# Fitting a minibinder to a major tail tube protein

A loop glutamine marks this site on the major tail tube protein from Gammaproteobacteria, offering a binder both a surface to lean on and hydrogen-bonding groups. The strands nearby mix hydrophobic and polar side chains.

Target sequence: MIKDILVNMNLYFDGEDFVGQAQELSPPKITPKFREYMAGGMGAPVDIPTGEVEKMESEFTLNSCSRSVLKQLKVVPGETVPFEFRGATVSQDGNKGKVIVTQRGLIKETDYGTWKPGDDTTLKVGMTLHYYRLTIDREVIHEIDPVNLVCIINGVDQTAELRDALGI

Starting minibinder, 66 residues: SREEQMAVFKEILRQLREAAKRGDFEEQLAILQYHADKEQAKGNSNMYIWFLAEMVRVRRRMKAAQ

That glutamine is target Gln92. All structures here are computed, and the effect of each replacement is inferred from a predicted interface rather than measured. Each step alters the best design so far, called the parent, which stays in place unless a variant surpasses it.

## Hydrogen bonds and polar side chains

Does Arg17Gln/Tyr48Phe bring about stronger binding than the parent's? No, predicted binding weakens. Binder Tyr48 rests against target Pro27 and hydrogen-bonds to target His142. Phenylalanine lacks the hydroxyl for that bond and also loses the proline contact. This may explain the decline, although binder position 17, which grazes target Gln92 either way, could contribute.

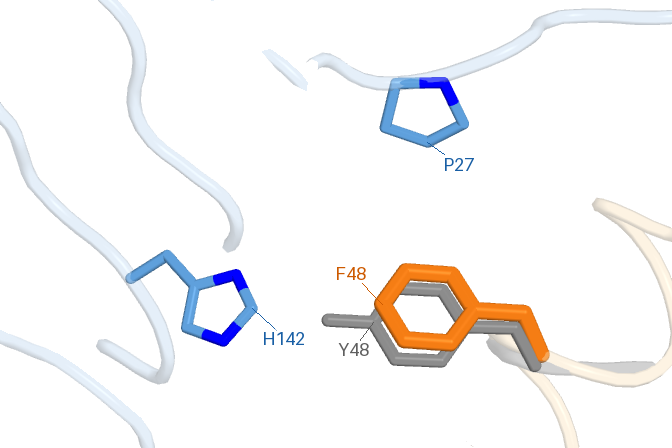
Tyr48Phe beside target Pro27 and His142, with the old side chain gray, the new one orange and target residues blue. These views use one predicted model apiece and draw its polar contacts as dashes; the discussion ignores those that don't recur across predictions.

If the Phe9Leu/Glu54Asp variant were made, would it lose grip on the target? Yes, its grip is predicted to loosen. Binder Leu9 keeps phenylalanine's contact with target Ile2. Binder Glu54 lies against target Ser91 and hydrogen-bonds to the backbone of target Gln92, whereas Asp54 makes no lasting contact. Aspartate has the same charge but is one carbon shorter, so reach may be the problem.

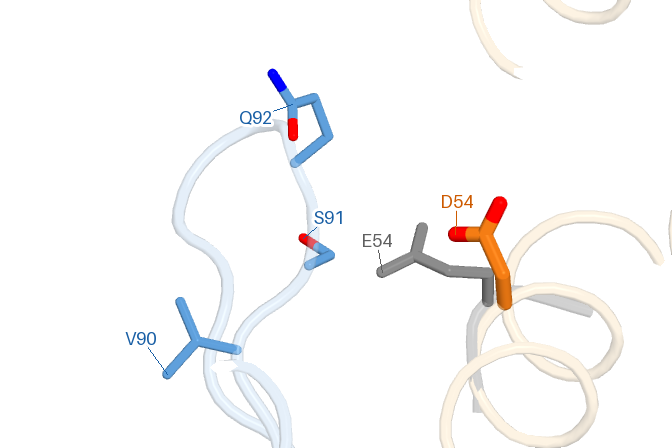
Glu54Asp near target Val90, Ser91 and Gln92.

If Phe9Leu/Arg57Glu went into the binder, would the complex be more or less stable? Less stable, by prediction. The parent's Phe9 touches target Ile2, and its Arg57 lies along target Ser91. The variant cannot be placed reliably, so its contacts are unknown. Reversing the charge near target Asp137 is one possible cost.

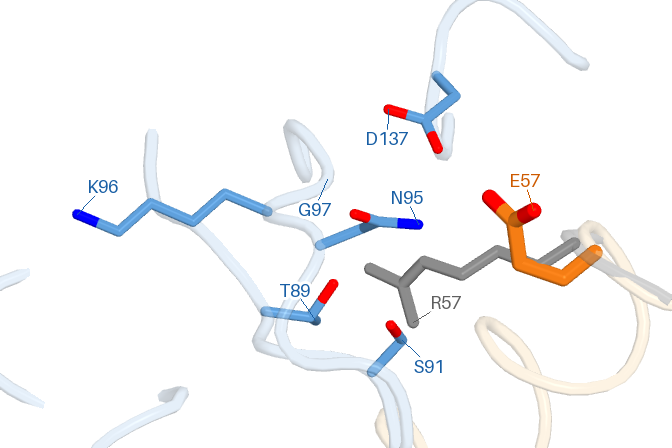
Arg57Glu with target Ser91, Lys96 and Asp137.

Does Leu16Ala/Arg17Lys strengthen the binder's hold? No, modelled binding gets weaker. Both original side chains only brush target Gln92, and the variant's position is uncertain, so the contacts do not explain the loss.

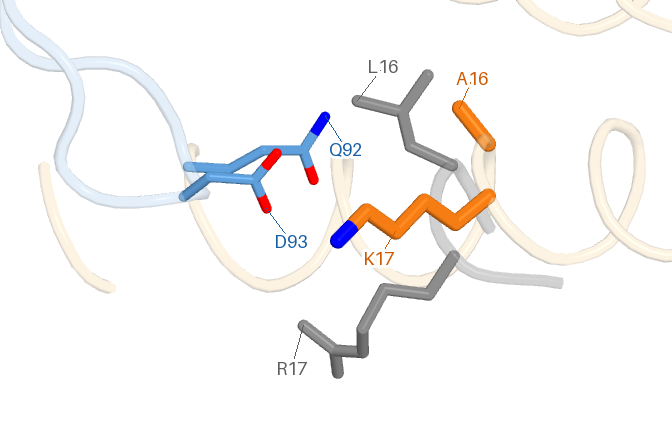
Leu16Ala/Arg17Lys superimposed on the parent's pose, near target Gln92 and Asp93.

## The face against the strands

What happens to binding when the binder carries Val56Asp/Arg59Met? It is predicted to deteriorate sharply. Binder Val56 nestles among target Ile136, Glu139 and Ile141, while binder Arg59 skims the latter two. No dependable arrangement emerges for the variant. Aspartate plausibly suits neither the oily isoleucines nor the acidic glutamate, and removing arginine could worsen the charge balance.

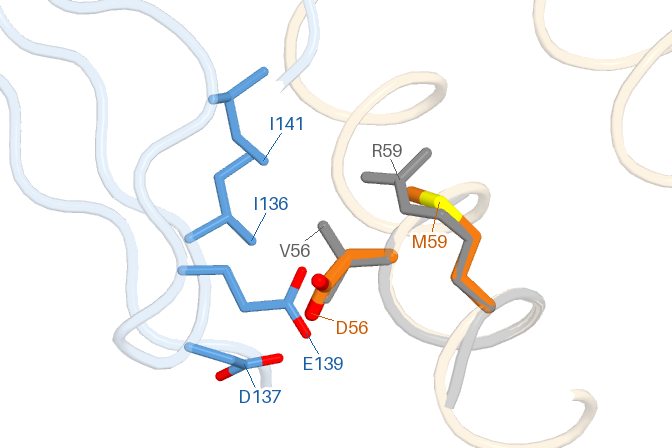
Val56Asp/Arg59Met overlaid on the parent's pose, with target Ile136, Glu139 and Ile141.

How is binding affected by Tyr48Asn/Ala53Leu? Very negatively, in the prediction. Binder Ala53 fits against target Thr89 and Ile136, where leucine may be too bulky. Binder Asn48 also lacks the ring that meets target Pro27. With no trustworthy placement of the variant, either or both could be responsible.

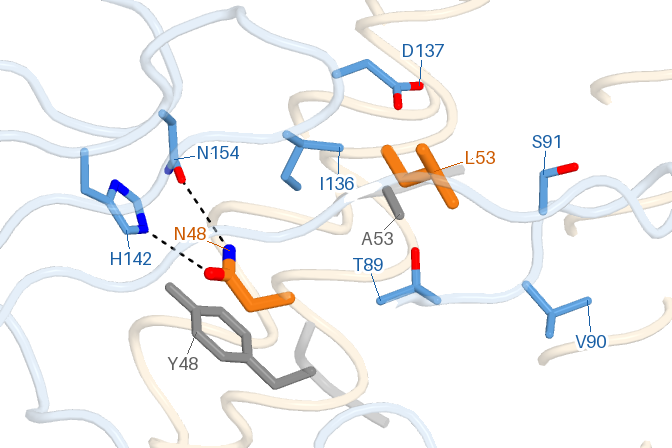
Tyr48Asn/Ala53Leu with target Thr89, Ile136 and His142.

## The glutamine loop and neighbouring strands

Does Leu13Phe/Arg57Phe give stronger binding than the parent's? No, predicted binding weakens greatly. Binder Leu13 and Arg57 touch target Gln92 and Ser91, respectively. How the variant sits is unresolved, but rigid, nonpolar rings may fit this polar stretch poorly.

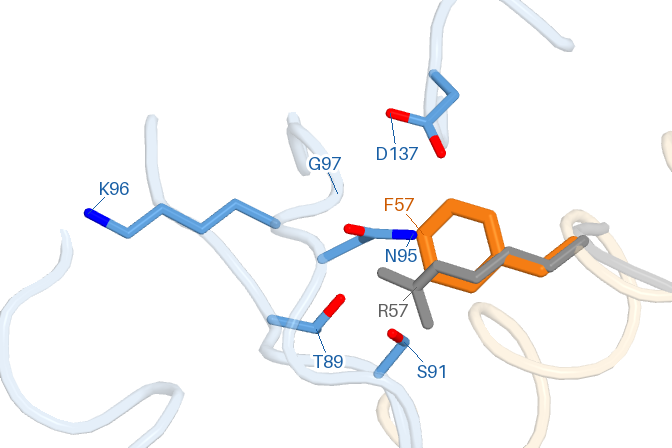
Arg57Phe laid onto the parent's pose, near target Ser91, Asn95 and Asp137.

Would a Leu16Tyr/Ser45Gly variant lose grip on the target? No, its predicted grip tightens greatly, and it becomes the parent. Binder Tyr16 presses against target Gln92, which leucine only grazes. Binder Arg17 gains a hydrogen bond to that glutamine as binder Leu13 loses its packing there.

Binder Gly45, like serine, only skims target Leu25, Ser26 and Pro27. Having no side chain may help the start of helix 3 settle beside them, but this step cannot separate the two replacements.

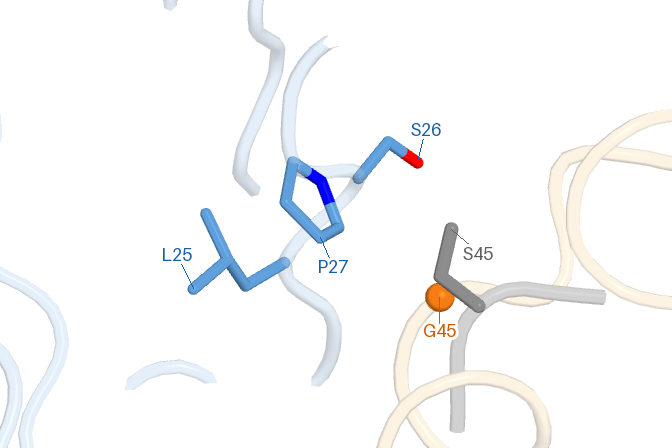
Ser45Gly beside target Leu25, Ser26 and Pro27.

With Leu52Val/Arg60Pro in the binder, would the complex be more or less stable? Much less stable, as modelled. Binder Arg60 forms a salt bridge with target Glu139 and a hydrogen bond to the backbone of target Asp137. Proline loses both and, lacking a backbone NH, may also disturb helix 3. Binder position 52 makes only glancing contact around target Ile136 with either side chain.

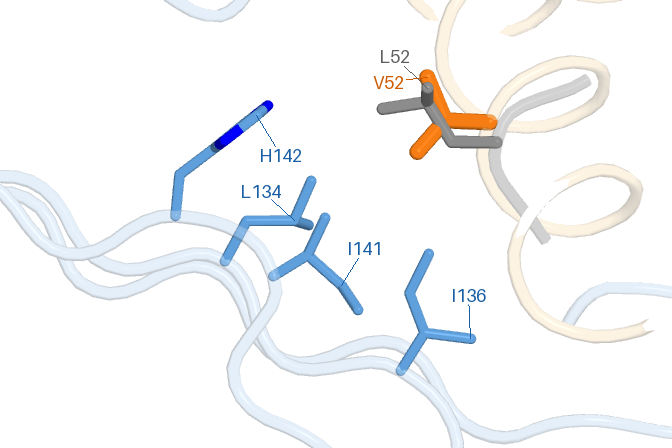
Leu52Val with target Leu134, Ile136, Ile141 and His142.

Does Tyr16Leu/Ala41Glu strengthen how the binder holds on? Yes, predicted binding strengthens, and this variant becomes the parent, keeping Gly45. The restored binder Leu16 merely brushes target Gln92, and binder Arg17 loses its hydrogen bond, so tyrosine appears dispensable.

Elsewhere, binder Phe9, Met47 and Ile49 gain contacts with target Leu6, Lys3 and Met9, respectively, while packing against target Ile5 is lost. Binder Glu41 has no persistent target partner, so any benefit from it may be indirect.

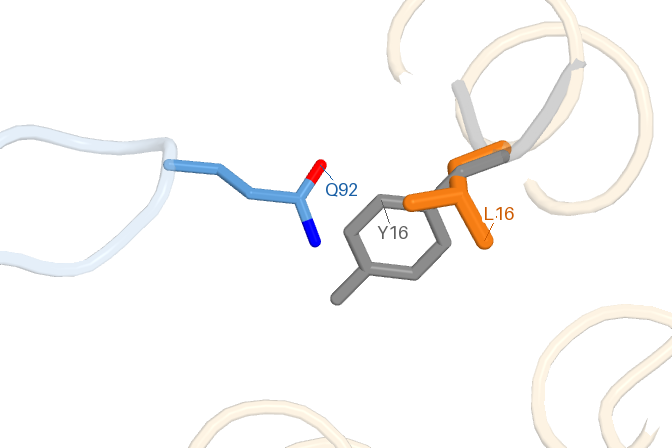
Tyr16Leu next to target Gln92.

## The hydrophobic patch

What happens to binding with Glu41Leu/Ile49Leu? It is expected to deteriorate. Binder Ile49 contacts target Met9, Pro27 and Val99; leucine keeps the latter two but trades the methionine for target Leu134. Side-chain branching may matter here. Binder Leu41 also grazes target Lys29, so losing a loose attraction between glutamate and that lysine is another possibility.

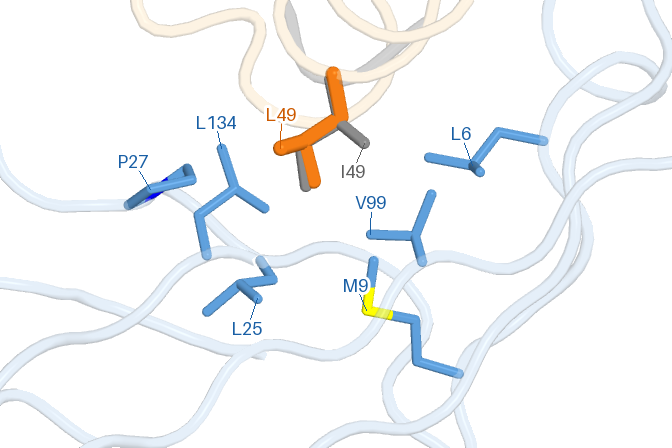
Ile49Leu among target Met9, Pro27, Val99 and Leu134.

How is binding affected by Leu52Tyr/Val56Ile? Negatively, by a large predicted margin. Binder Tyr52 leans on target Ile141 and His142, a fuller contact than leucine makes. Binder Ile56 keeps valine's contacts with target Ile136 and Ile141 and adds target Glu139. New hydrogen bonds appear elsewhere, but binder Gln40 and Ile49 lose their packing against target Lys29 and Pro27, respectively. Extra bulk may strain the fit, though the contacts do not readily explain so large a drop.

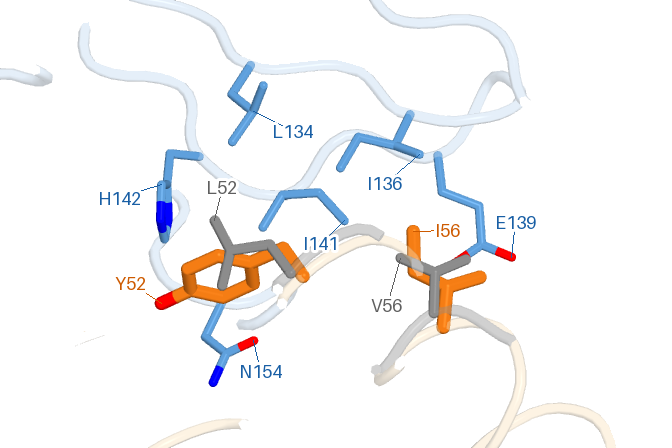
Leu52Tyr/Val56Ile with target Ile136, Glu139, Ile141 and His142.

## The binder's loop and helix 3

Does Arg2Leu/Gly43Val produce stronger binding than the parent's? No, computed binding is far weaker. The backbone of binder Gly43 hydrogen-bonds to target Ser26, which valine only brushes. Bonds from binder Gln40 to target Pro28 and from binder Gly45 to target Glu24 also disappear, suggesting that the loop relies on glycine's small size or flexibility. Binder position 2 gives up only a faint contact with target Met1.

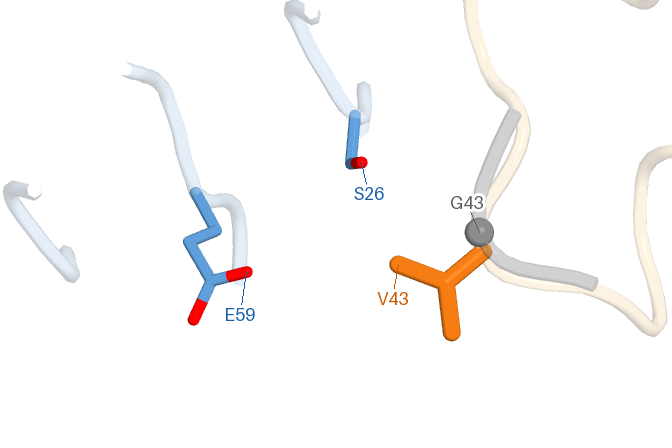
Gly43Val near target Ser26 and Glu59.

If Trp50Tyr/Arg60Glu were made, would the binder lose grip? Yes, its modelled grip loosens. Binder Trp50 spans target Leu6, Val7 and Gln92 and hydrogen-bonds to the backbone of target Val90; the smaller tyrosine manages only light contacts. Binder Glu60 loses arginine's bond to target Asp137 and puts a negative charge near target Glu139. Both replacements plausibly hurt.

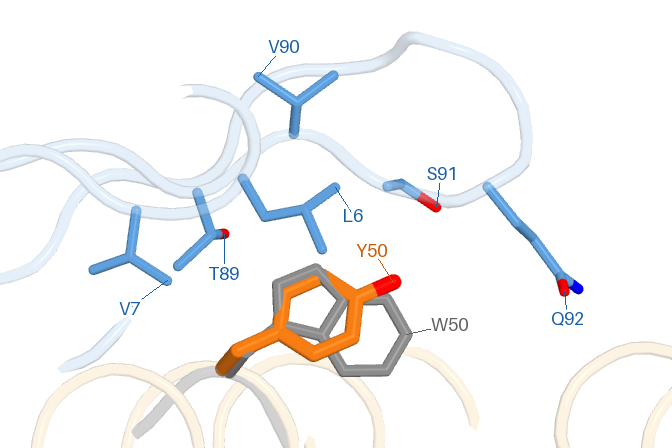
Trp50Tyr with target Leu6, Val7, Val90 and Gln92.

Would Leu16Phe/Arg57Gln make the complex more or less stable? Far less stable, by prediction. Binder Phe16 makes fuller contact with target Gln92, and binder position 57 exchanges packing against target Ser91 for a hydrogen bond to target Asp137. However, the binder shifts and loses contacts with target Leu6, Val7 and Glu24. The local gains seem to cost it the wider fit.

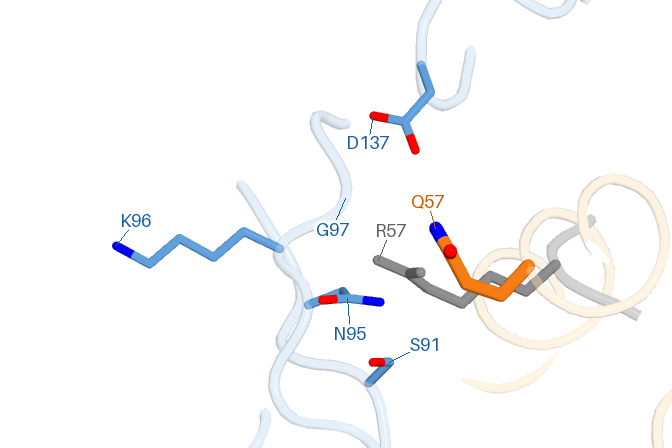
Arg57Gln near target Ser91, Asn95 and Asp137.

Does Gly43Leu/Arg57His strengthen the binder's hold? No, predicted binding gets much weaker. The variant gives up both the glycine that bonds to target Ser26 and the arginine that lies along target Ser91, and its own contacts cannot be assigned with confidence. Leucine may crowd the loop, while histidine lacks arginine's reach and dependable charge.

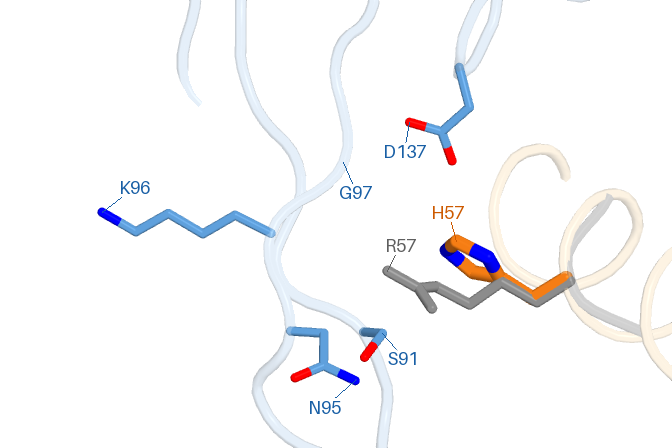
Arg57His superimposed on the parent's pose, near target Ser91, Gly97 and Asp137.

## The whole interface

The best design overall is the starting binder with Ala41Glu/Ser45Gly, and it is predicted to bind far better than the start.

Its sequence: SREEQMAVFKEILRQLREAAKRGDFEEQLAILQYHADKEQEKGNGNMYIWFLAEMVRVRRRMKAAQ

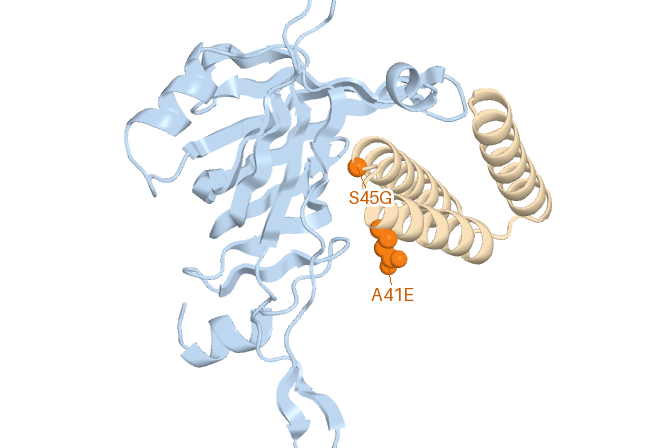
The final complex, with the target pale blue, the binder pale orange and side chains that differ from the start as orange spheres.

The predictions favor an interface carried mainly by binder helix 3. Because the replacements come in pairs, preferences at single positions remain inferences.

For packing, they favor aromatics that can hydrogen-bond at binder Tyr48 and Trp50, a branched hydrophobic side chain at Ile49, and compact ones at Ala53 and Val56. Binder Met6, Phe9 and Met47 cover the target's N-terminal helix. Long, charged side chains suit the polar edge: binder Glu54 reaches target Gln92, binder Arg57 meets target Ser91, and binder Arg60 and Arg61 engage target Asp137 and Asp93, respectively.

Along target Gln23 to Lys29, the favored binder has glycines at 43 and 45, with its Gln40 and Asn46 hydrogen-bonding to the target's backbone and its Glu41 retained nearby.

The predictions discourage acidic residues at binder positions 56, 57 and 60, rings at 57, proline at 60, a shorter side chain at 54, and added bulk at 43, 52 or 53. A new local contact is worth little if the rest of the binder no longer sits well.